# Designing a minibinder against an ArsR family regulator

The target is an ArsR family transcriptional regulator from Bacillota, possibly a single domain of the full protein.

Target sequence: MSSSYDSRLNKERAQIFKILGHPLRLAILDELRNGECCVQDLESRLGAEQSNISRHLSLLKQVGIIDCRKEGLFVYYFMAIPCIGNFFNCVNQVIMKRAENSRELCDKE

The site is a helical surface where basic and polar side chains surround a few hydrophobic ones. The binder is a helical miniprotein of 74 residues.

Starting binder: PNYLYRFYSEKELKLEAQIVYLEYVDEGPDEDRIAEEVFKEFLELFADEDIEVSEEELRKLAKEMVKIIKEEQQ

Predicted complex (target, then binder):
């Protein structure tokens, strides 16, 4: 029934935002912003189990947010959409503004 | 199931189920619990469509998707 371009596009946008809405997946993306990583790098840096990391990597790759390449015996993951870092910066500004507003309300009491 | 795919492809529904699966899988291997959460997500997806949807069929689809995803995560 809903078949307008805007409705379809927003369904796809919502799915991407759901995929971004998980702390471990966000941590993985932060590591990949700094360079390619294999699973062992991510396990060591994030302190999560390999099977859990691998499942989240699989989801992120399936939708095209990250990709991978083989080099020798290792699989290296990298950002396929490098501009996502600018989005994180925007989100951080919202978080900072919320913290400032809470402090200001307390100061005015 | 065939009429459900008119609104969302099998790939899209599976992806939604996978998102839910990953949210709950670390809380323990309760496949029935995860399937209930996937079912709730499917209800929300179809709530905005102008069609009456069988809850029994959505529950069956949710259970099938969870089984497929669990086997793929092995």
């Amino acid at each position: 029934m809903s078949s307008s371009y805007d409705s379809r596009l927003n369904k796809e946008r919502a799915q991407i935002f759901k995929i971004l809405g998980h702390p471990l997946r966000l941590a993985i993306l932060d590591e990949l912003r700094n360079g390619e990583c294999c699973v062992q790098d991510l396990e060591s840096r994030l302190g999560a189990e390999q099977s859990n990391i691998s499942r989240h990597l699989s989801l992120l790759k399936q939708v095209g947010i990250i990709d991978c390449r083989k080099e020798g015996l290792f699989v290296y993951y990298f950002m396929a959409i490098p501009c996502i870092g600018n989005f994180f910066n925007c989100v951080n500004q919202v978080i900072m503004k919320r913290a400032e507003n809470s402090r200001e309300l307390c100061d005015k009491e | 199931p065939n009429y459900l795919y008119r609104f969302y492809s099998e790939k899209e529904l599976k992806l939604e189920a996978q998102i839910v699966y990953l949210e709950y899988v670390d809380e323990g291997p309760d496949e029935d619990r995860i399937a209930e959460e996937v079912f709730k997500e499917f209800l929300e997806l179809f709530a905005d469509e102008d069609i009456e949807v069988s809850e029994e069929e959505l529950r069956k689809l949710a259970k099938e998707m969870v089984k497929i995803i669990k086997e793929e995560q092995q």

On the binder's second helix, Leu15, Gln18, Ile19 and Leu22 lie against a patch that includes target Ile19, Leu59 and Val63. Acidic binder residues pair with target Arg8, Lys11, Lys18 and Arg55.

All structures and binding outcomes here are computed, not measured. Each round mutates the best binder so far, called the incumbent, and is judged against it.

## Round 1: E12F and V25L

Q: Is the E12F/V25L variant predicted to be affinity-enhancing, affinity-reducing or neutral?

A: Affinity-enhancing. Binder Glu12 forms a salt bridge with target Arg8 but sits near the like-charged target Glu12. Phenylalanine removes that charge and lies against target Lys11, Glu12 and Gln15, keeping the backbone hydrogen bond to Gln15. Binder Leu25 rests on target Arg55, which valine only grazes.

Elsewhere, binder Asp48 gains a salt bridge to target Lys11, while binder Asp26 loses its bonds to target Asn52 and Arg55. Better nonpolar contact may explain the gain, though neither mutation can be credited alone. Both enter the incumbent.

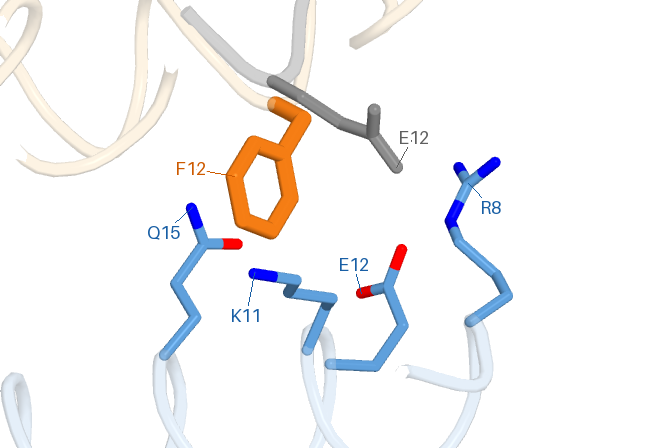
E12F beside target Arg8, Lys11, Glu12 and Gln15, with the old side chain gray, the new one orange and target residues blue. Only one of the repeated predictions is pictured each time, with dashes for its possible hydrogen bonds; the description keeps to bonds found in a majority of the models.

## Round 2: L43D

Q: L43D would impair predicted recognition of the target. True?

A: Not true; modelled recognition stays about steady. Neither leucine nor aspartate at this third-helix position makes lasting contact with the target, which probably explains the tolerance. The incumbent keeps Leu43.

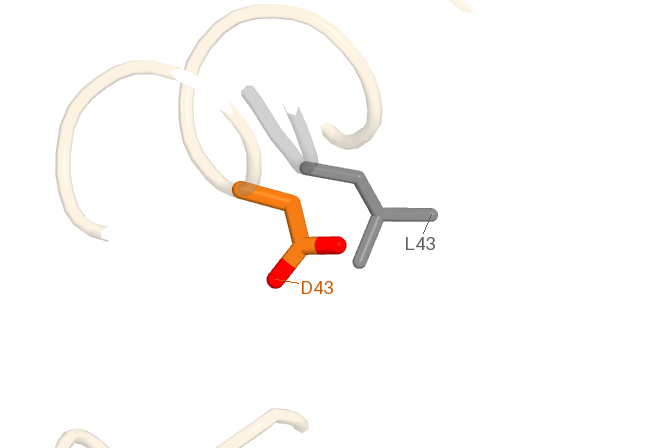
L43D, with no target residue near enough to draw.

## Round 3: E41Y

Q: Is predicted binding worse or better with E41Y?

A: Worse. Binder Glu41, on the third helix, forms a salt bridge with target Lys18. Tyrosine finds no steady partner, and binder Ile19 also loses touch with that lysine. The cost could come from the bulky ring as much as from the missing charge. Glu41 stays.

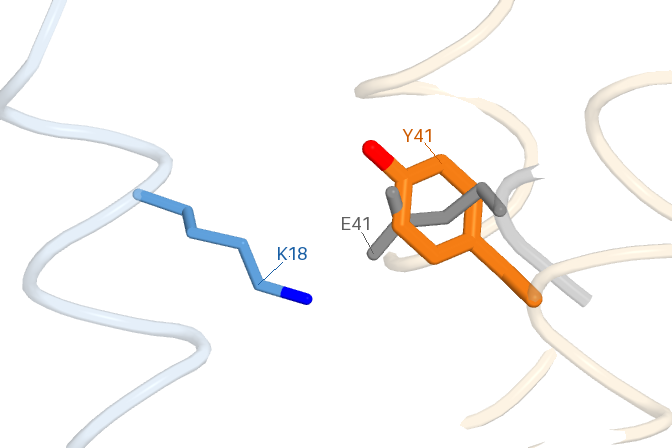
E41Y and target Lys18.

## Round 4: Y8Q

Q: Does Y8Q disrupt the binder's modelled association with the target?

A: Yes, predicted association is disrupted. Binder Tyr8, in the loop before the second helix, lies against target Lys11 and hydrogen-bonds to it. Glutamine hardly reaches that lysine, which also loses its salt bridge with binder Asp48. A flat ring probably cradles the lysine's hydrocarbon stem better than a flexible amide does. Tyr8 is retained.

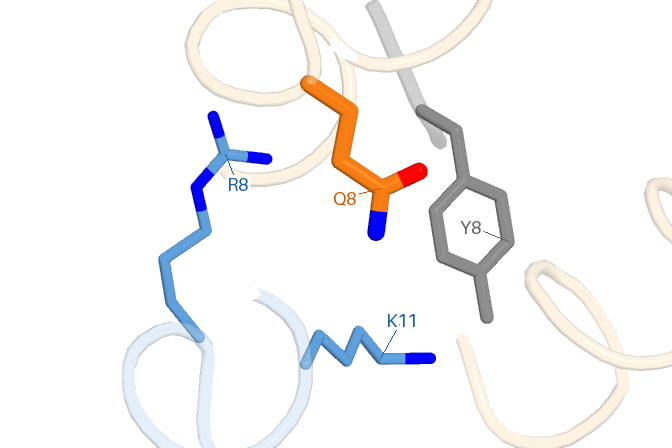
Y8Q with target Arg8 and Lys11.

## Round 5: Q73L

Q: Is the computed effect of Q73L on interface affinity enhancing, neutral or detrimental?

A: Essentially neutral. Binder Gln73, on the fourth helix, leans on target Arg55, and leucine does likewise. The same contact survives in a more hydrophobic form, and the incumbent is unchanged.

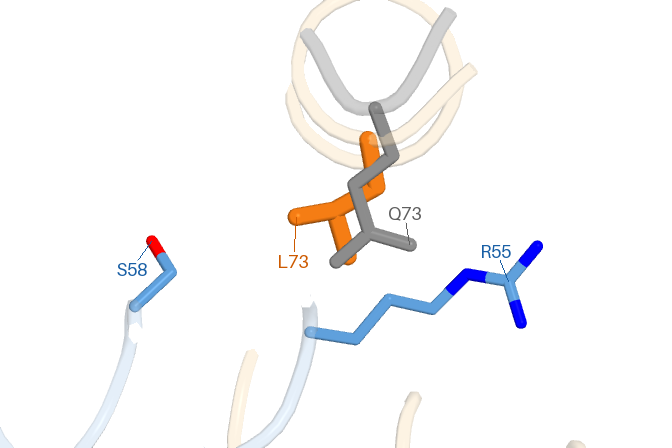
Q73L near target Arg55 and Ser58.

## Round 6: Y8H

Q: Would you class the Y8H variant as raising, lowering or preserving predicted affinity?

A: Roughly preserving it. Histidine still lies against target Lys11, without tyrosine's hydrogen bond. The binder also gives up Asp48's salt bridge to Lys11 and Ile19's contact with target Lys18. Since glutamine loses the same hydrogen bond and salt bridge yet fares worse, ring packing seems to be what counts here. The incumbent keeps Tyr8.

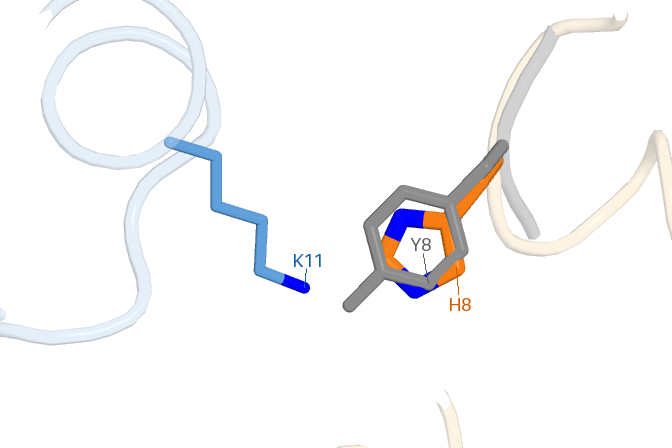
Y8H beside target Lys11.

## Round 7: F12L

Q: F12L is expected to impair recognition of the target. True?

A: True, predicted recognition is severely impaired. Binder Phe12 spreads across target Lys11, Glu12 and Gln15. With leucine, the binder cannot be placed reliably, so there are no new contacts to inspect. Hydrophobicity alone appears insufficient, and the ring's broad face may matter. That is only part of the story, since the starting binder docks with glutamate here. Phe12 stays.

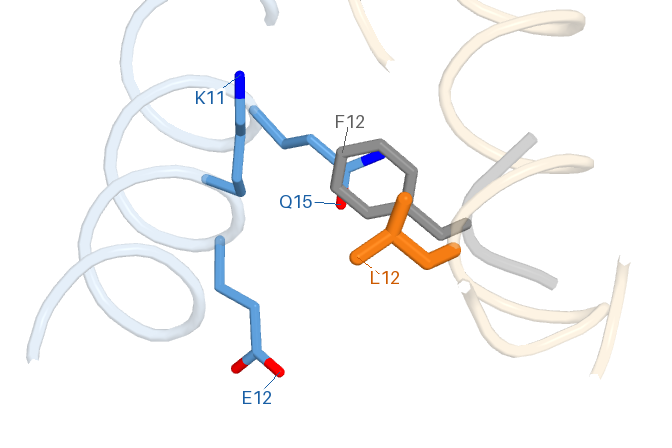
F12L with target Lys11, Glu12 and Gln15.

## Round 8: E41A and D48N

Q: With E41A and D48N together, is modelled binding worse or better?

A: Worse. Both mutations remove a negative charge from the binder's third helix. Ala41 cannot replace glutamate's salt bridge to target Lys18, and Asn48 trades aspartate's bridge to target Lys11 for a glancing contact with target Asp6. Binder Gln18 also loses its hydrogen bond to target Gln62. Poorer charge matching with this basic surface is a plausible cause, but the pair cannot be separated here. Neither is kept.

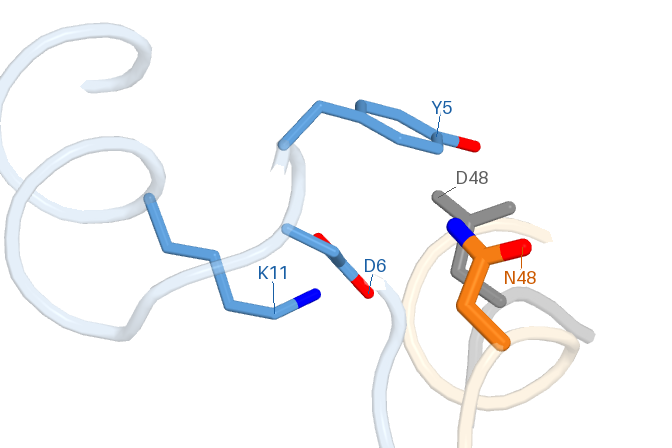
D48N with target Tyr5, Asp6 and Lys11.

## Round 9: E23Y and Q73S

Q: Do E23Y and Q73S disrupt predicted association with the target?

A: Yes, they weaken it in the model. Binder Glu23, on the second helix, only brushes target His22, and tyrosine makes no stable contact. Binder Ser73 still touches target Arg55, as glutamine does. These small contact changes do not explain the decline, and both mutations are dropped.

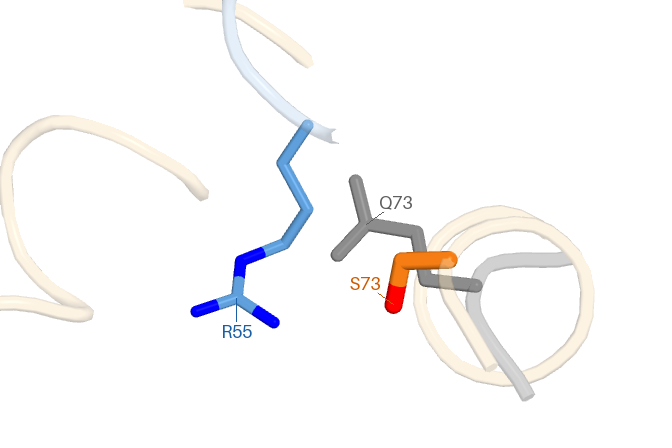
Q73S beside target Arg55.

## Round 10: Q18M

Q: How should the effect of Q18M on predicted affinity be classed: enhancing, neutral or detrimental?

A: Enhancing. Binder Gln18, midway along the second helix, rests on target Leu59 and hydrogen-bonds to target Gln62. Methionine gives up the bond and nestles against both residues, while binder Ile19 loses contact with target Lys18. A flexible nonpolar chain probably suits the surface beside Leu59 better than an amide, which is costly to strip of water. Met18 joins the incumbent.

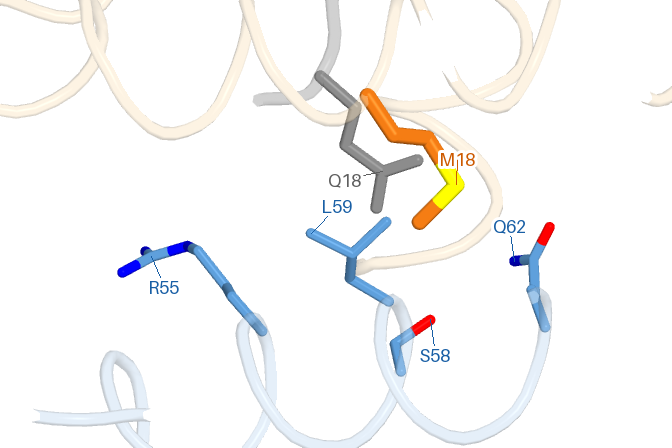
Q18M among target Arg55, Ser58, Leu59 and Gln62.

## Round 11: F12E and L15F

Q: Is the F12E/L15F variant expected to be affinity-enhancing, affinity-reducing or neutral?

A: Strongly affinity-reducing, by prediction, and no trustworthy bound arrangement emerges. F12E removes the ring from target Lys11, Glu12 and Gln15 and restores a negative charge near target Glu12. L15F puts a larger side chain where binder Leu15 fits against target Gln15, Gln62 and Val63. Repulsion, crowding or both could be responsible. The incumbent stands.

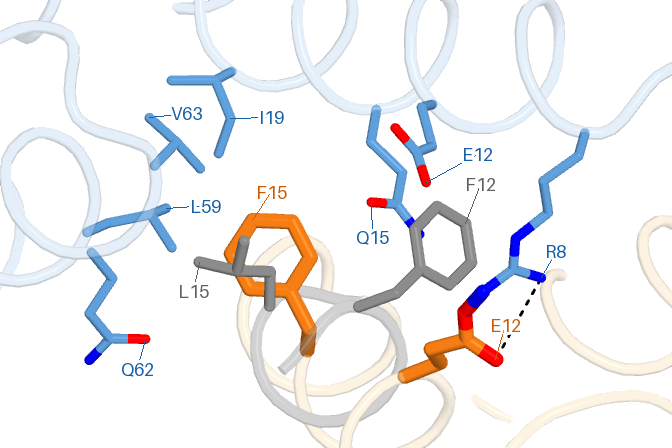
F12E and L15F with target Arg8, Glu12, Gln15, Ile19, Leu59, Gln62 and Val63.

## Round 12: R6W and D48Y

Q: R6W with D48Y would impair modelled recognition. True?

A: True, predicted recognition is impaired. Position 6, on the binder's first helix, has no steady target contact as arginine or tryptophan. Binder Tyr48 only skims target Lys11, whose salt bridge passes from Asp48 to binder Glu49. Binder Met18 gains contact with target Ser58, but binder Leu15 pulls away from target Gln62 and Val63. That loosening of the central packing may be the cost, whichever mutation causes it. Both are discarded.

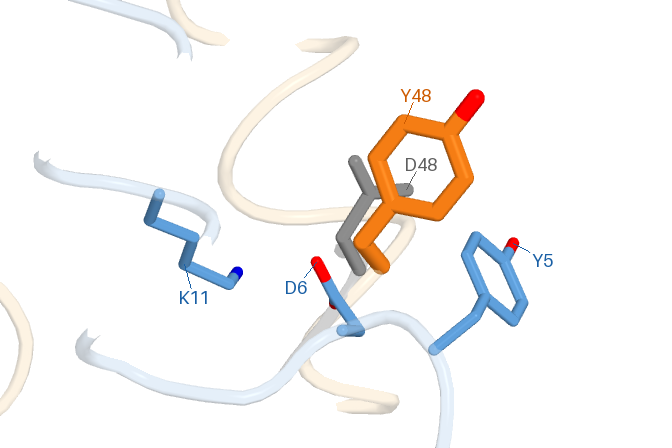
D48Y with target Tyr5, Asp6 and Lys11.

## Round 13: F12P

Q: Does predicted binding get worse or better with F12P?

A: Far worse. The model finds no dependable placement for the binder. Proline removes phenylalanine's broad contact with target Lys11, Glu12 and Gln15. It also lacks a backbone amide hydrogen and may distort the helix where the binder's backbone bonds to target Gln15. Phe12 remains.

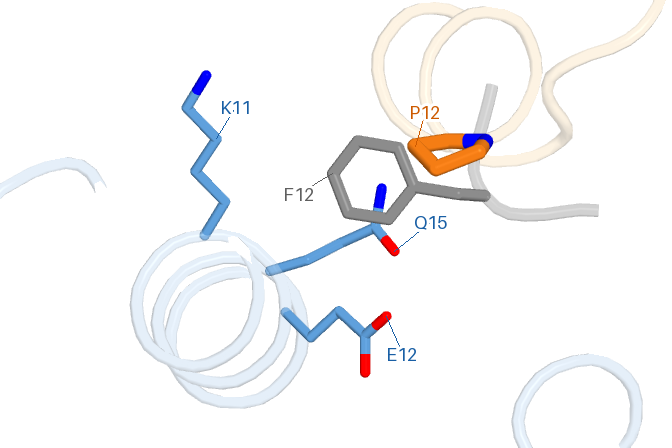
F12P with target Lys11, Glu12 and Gln15.

## Round 14: Q73L

Q: Does Q73L, now made alongside Met18, disrupt computed association with the target?

A: No, predicted association is promoted. Leucine, like glutamine, lies against target Arg55, and may suit the arginine's hydrocarbon stem better. Yet the same mutation is neutral in round 5, and the contacts do not explain the difference. Met18 is the only sequence change between the two backgrounds, so the benefit may depend on it. Leu73 enters the incumbent.

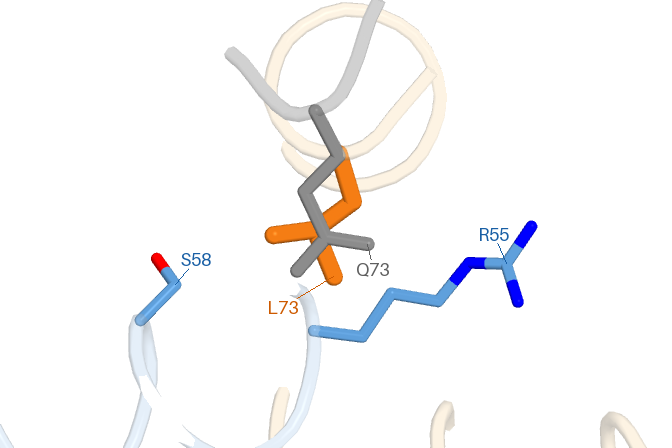
Q73L near target Arg55 and Ser58.

## Round 15: E41A

Q: Is E41A on its own enhancing, neutral or detrimental for predicted interface affinity?

A: About neutral. The binder's salt bridge to target Lys18 from this position disappears, and alanine makes no replacement contact. The bridge therefore looks dispensable in this incumbent. That suggests tyrosine's bulk matters in round 3, and points to D48N or the combined charge loss in round 8, although the backgrounds differ. Glu41 is kept.

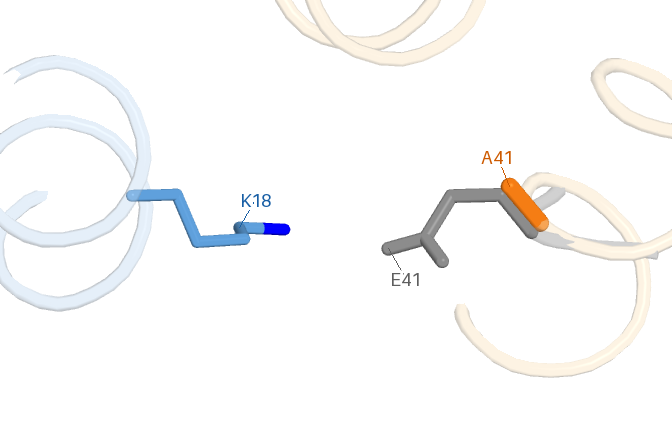
E41A and target Lys18.

## Round 16: K11H and L22V

Q: Does the K11H/L22V variant rate as affinity-enhancing, affinity-reducing or neutral in the model?

A: Sharply affinity-reducing, as modelled. Binder position 11 only grazes target Gln62, whether lysine or histidine. Binder Leu22 reaches target Arg55, His56 and Leu59, whereas the shorter valine touches only His56. A new salt bridge from binder Glu23 to target Arg25 does not make up the difference. Lost packing at position 22 is the likelier cause, though it is not tested alone. Neither mutation is adopted.

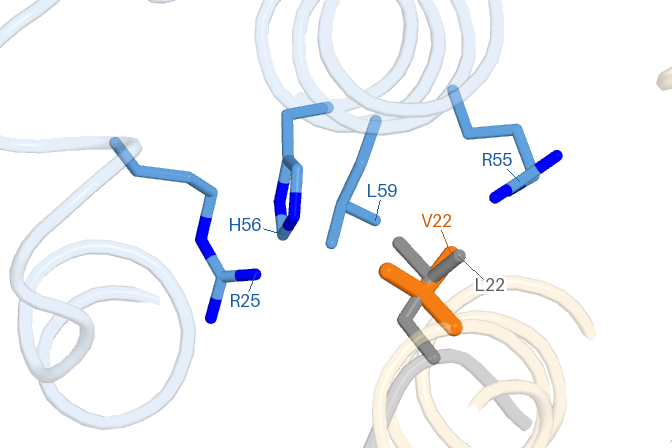
L22V with target Arg25, Arg55, His56 and Leu59.

## Round 17: F7L

Q: F7L would impair computed recognition of the target. True?

A: Not true; predicted recognition holds about level. Binder Phe7, on the first helix, hydrogen-bonds to target Arg8 through the backbone, and leucine preserves this, which probably explains the tolerance. Binder Glu49 gains a salt bridge to Arg8 without evident benefit. The incumbent keeps Phe7.

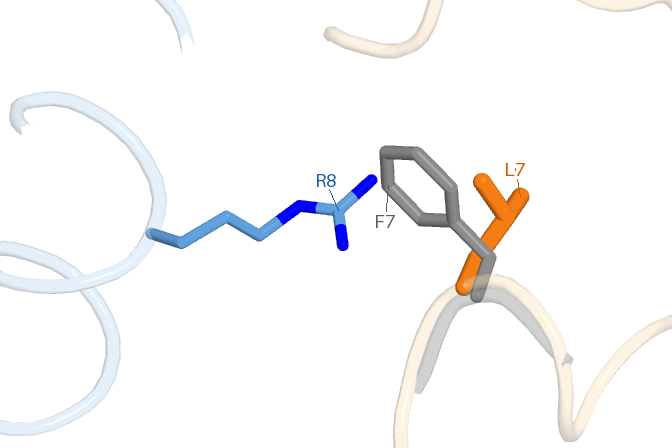
F7L beside target Arg8.

## Round 18: M18H and E72H

Q: Is binding predicted to be worse or better with M18H and E72H?

A: Much worse. Binder His18 still touches target Leu59, but replaces methionine's packing on target Gln62 with a hydrogen bond. On the binder's fourth helix, Glu72's hydrogen bond to Gln62 gives way to one from His72 to target Ser58. Binder Ile19 regains contact with target Lys18. A polar residue at position 18 again accompanies a poorer result than methionine, but E72H may share the blame. Both are left out.

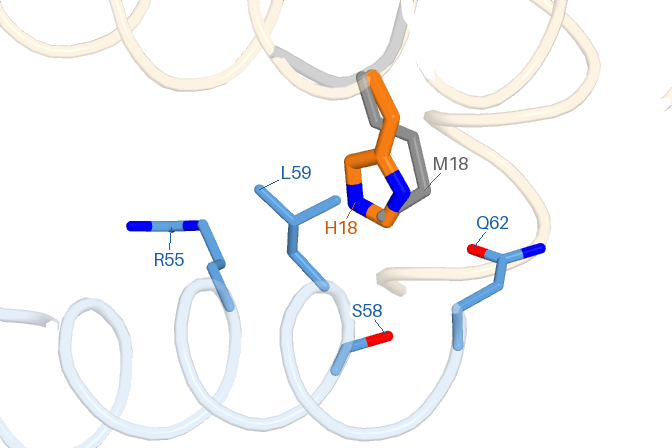
M18H among target Arg55, Ser58, Leu59 and Gln62.

## The resulting design

The best design carries E12F, Q18M, V25L and Q73L. It is predicted to bind far better than the starting binder, with a confidently modelled interface.

Final binder: PNYLYRFYSEKFLKLEAMIVYLEYLDEGPDEDRIAEEVFKEFLELFADEDIEVSEEELRKLAKEMVKIIKEELQ

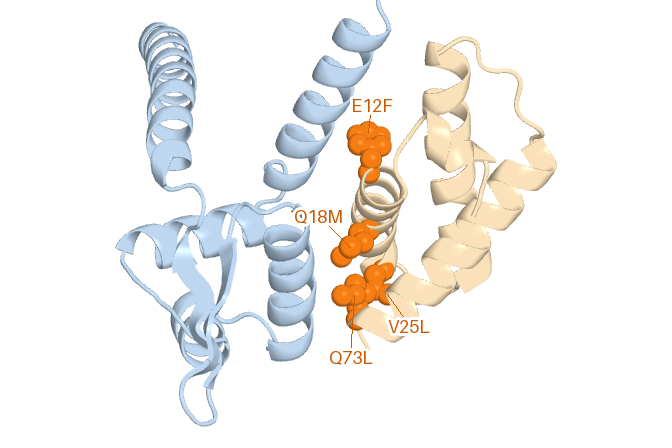
The final complex, with the target pale blue, the binder pale orange and side chains that differ from the start shown as orange spheres.

## What this target wants from a binder

The predictions favor a largely nonpolar stripe along the binder's second helix. Phe12 covers target Lys11, Glu12 and Gln15, while Leu15 meets target Gln15, Gln62 and Val63. Flexible Met18 lies on target Leu59 and Gln62, binder Ile19 meets target Ile19, and Leu22 spans target Arg55, His56 and Leu59.

They also favor packing against the target's long basic side chains: a ring at binder position 8 for Lys11, and leucines at 25 and 73 for Arg55. The evidence for Leu25 comes only from a pair, and Leu73 helps only in the design with Met18.

Polar contacts frame this stripe. Binder Glu16 and Glu41 pair with target Lys18, Asp48 with target Lys11, and Glu72 with target Gln62, though the bridges from Glu41 and Asp48 can each be lost at little predicted cost.

The predictions argue against leucine or proline at binder position 12, glutamine at 8 and tyrosine at 41. On the weaker evidence of paired mutations, they also discourage enlarging Leu15, shortening Leu22, placing histidine at 18 and removing both negative charges at 41 and 48 together.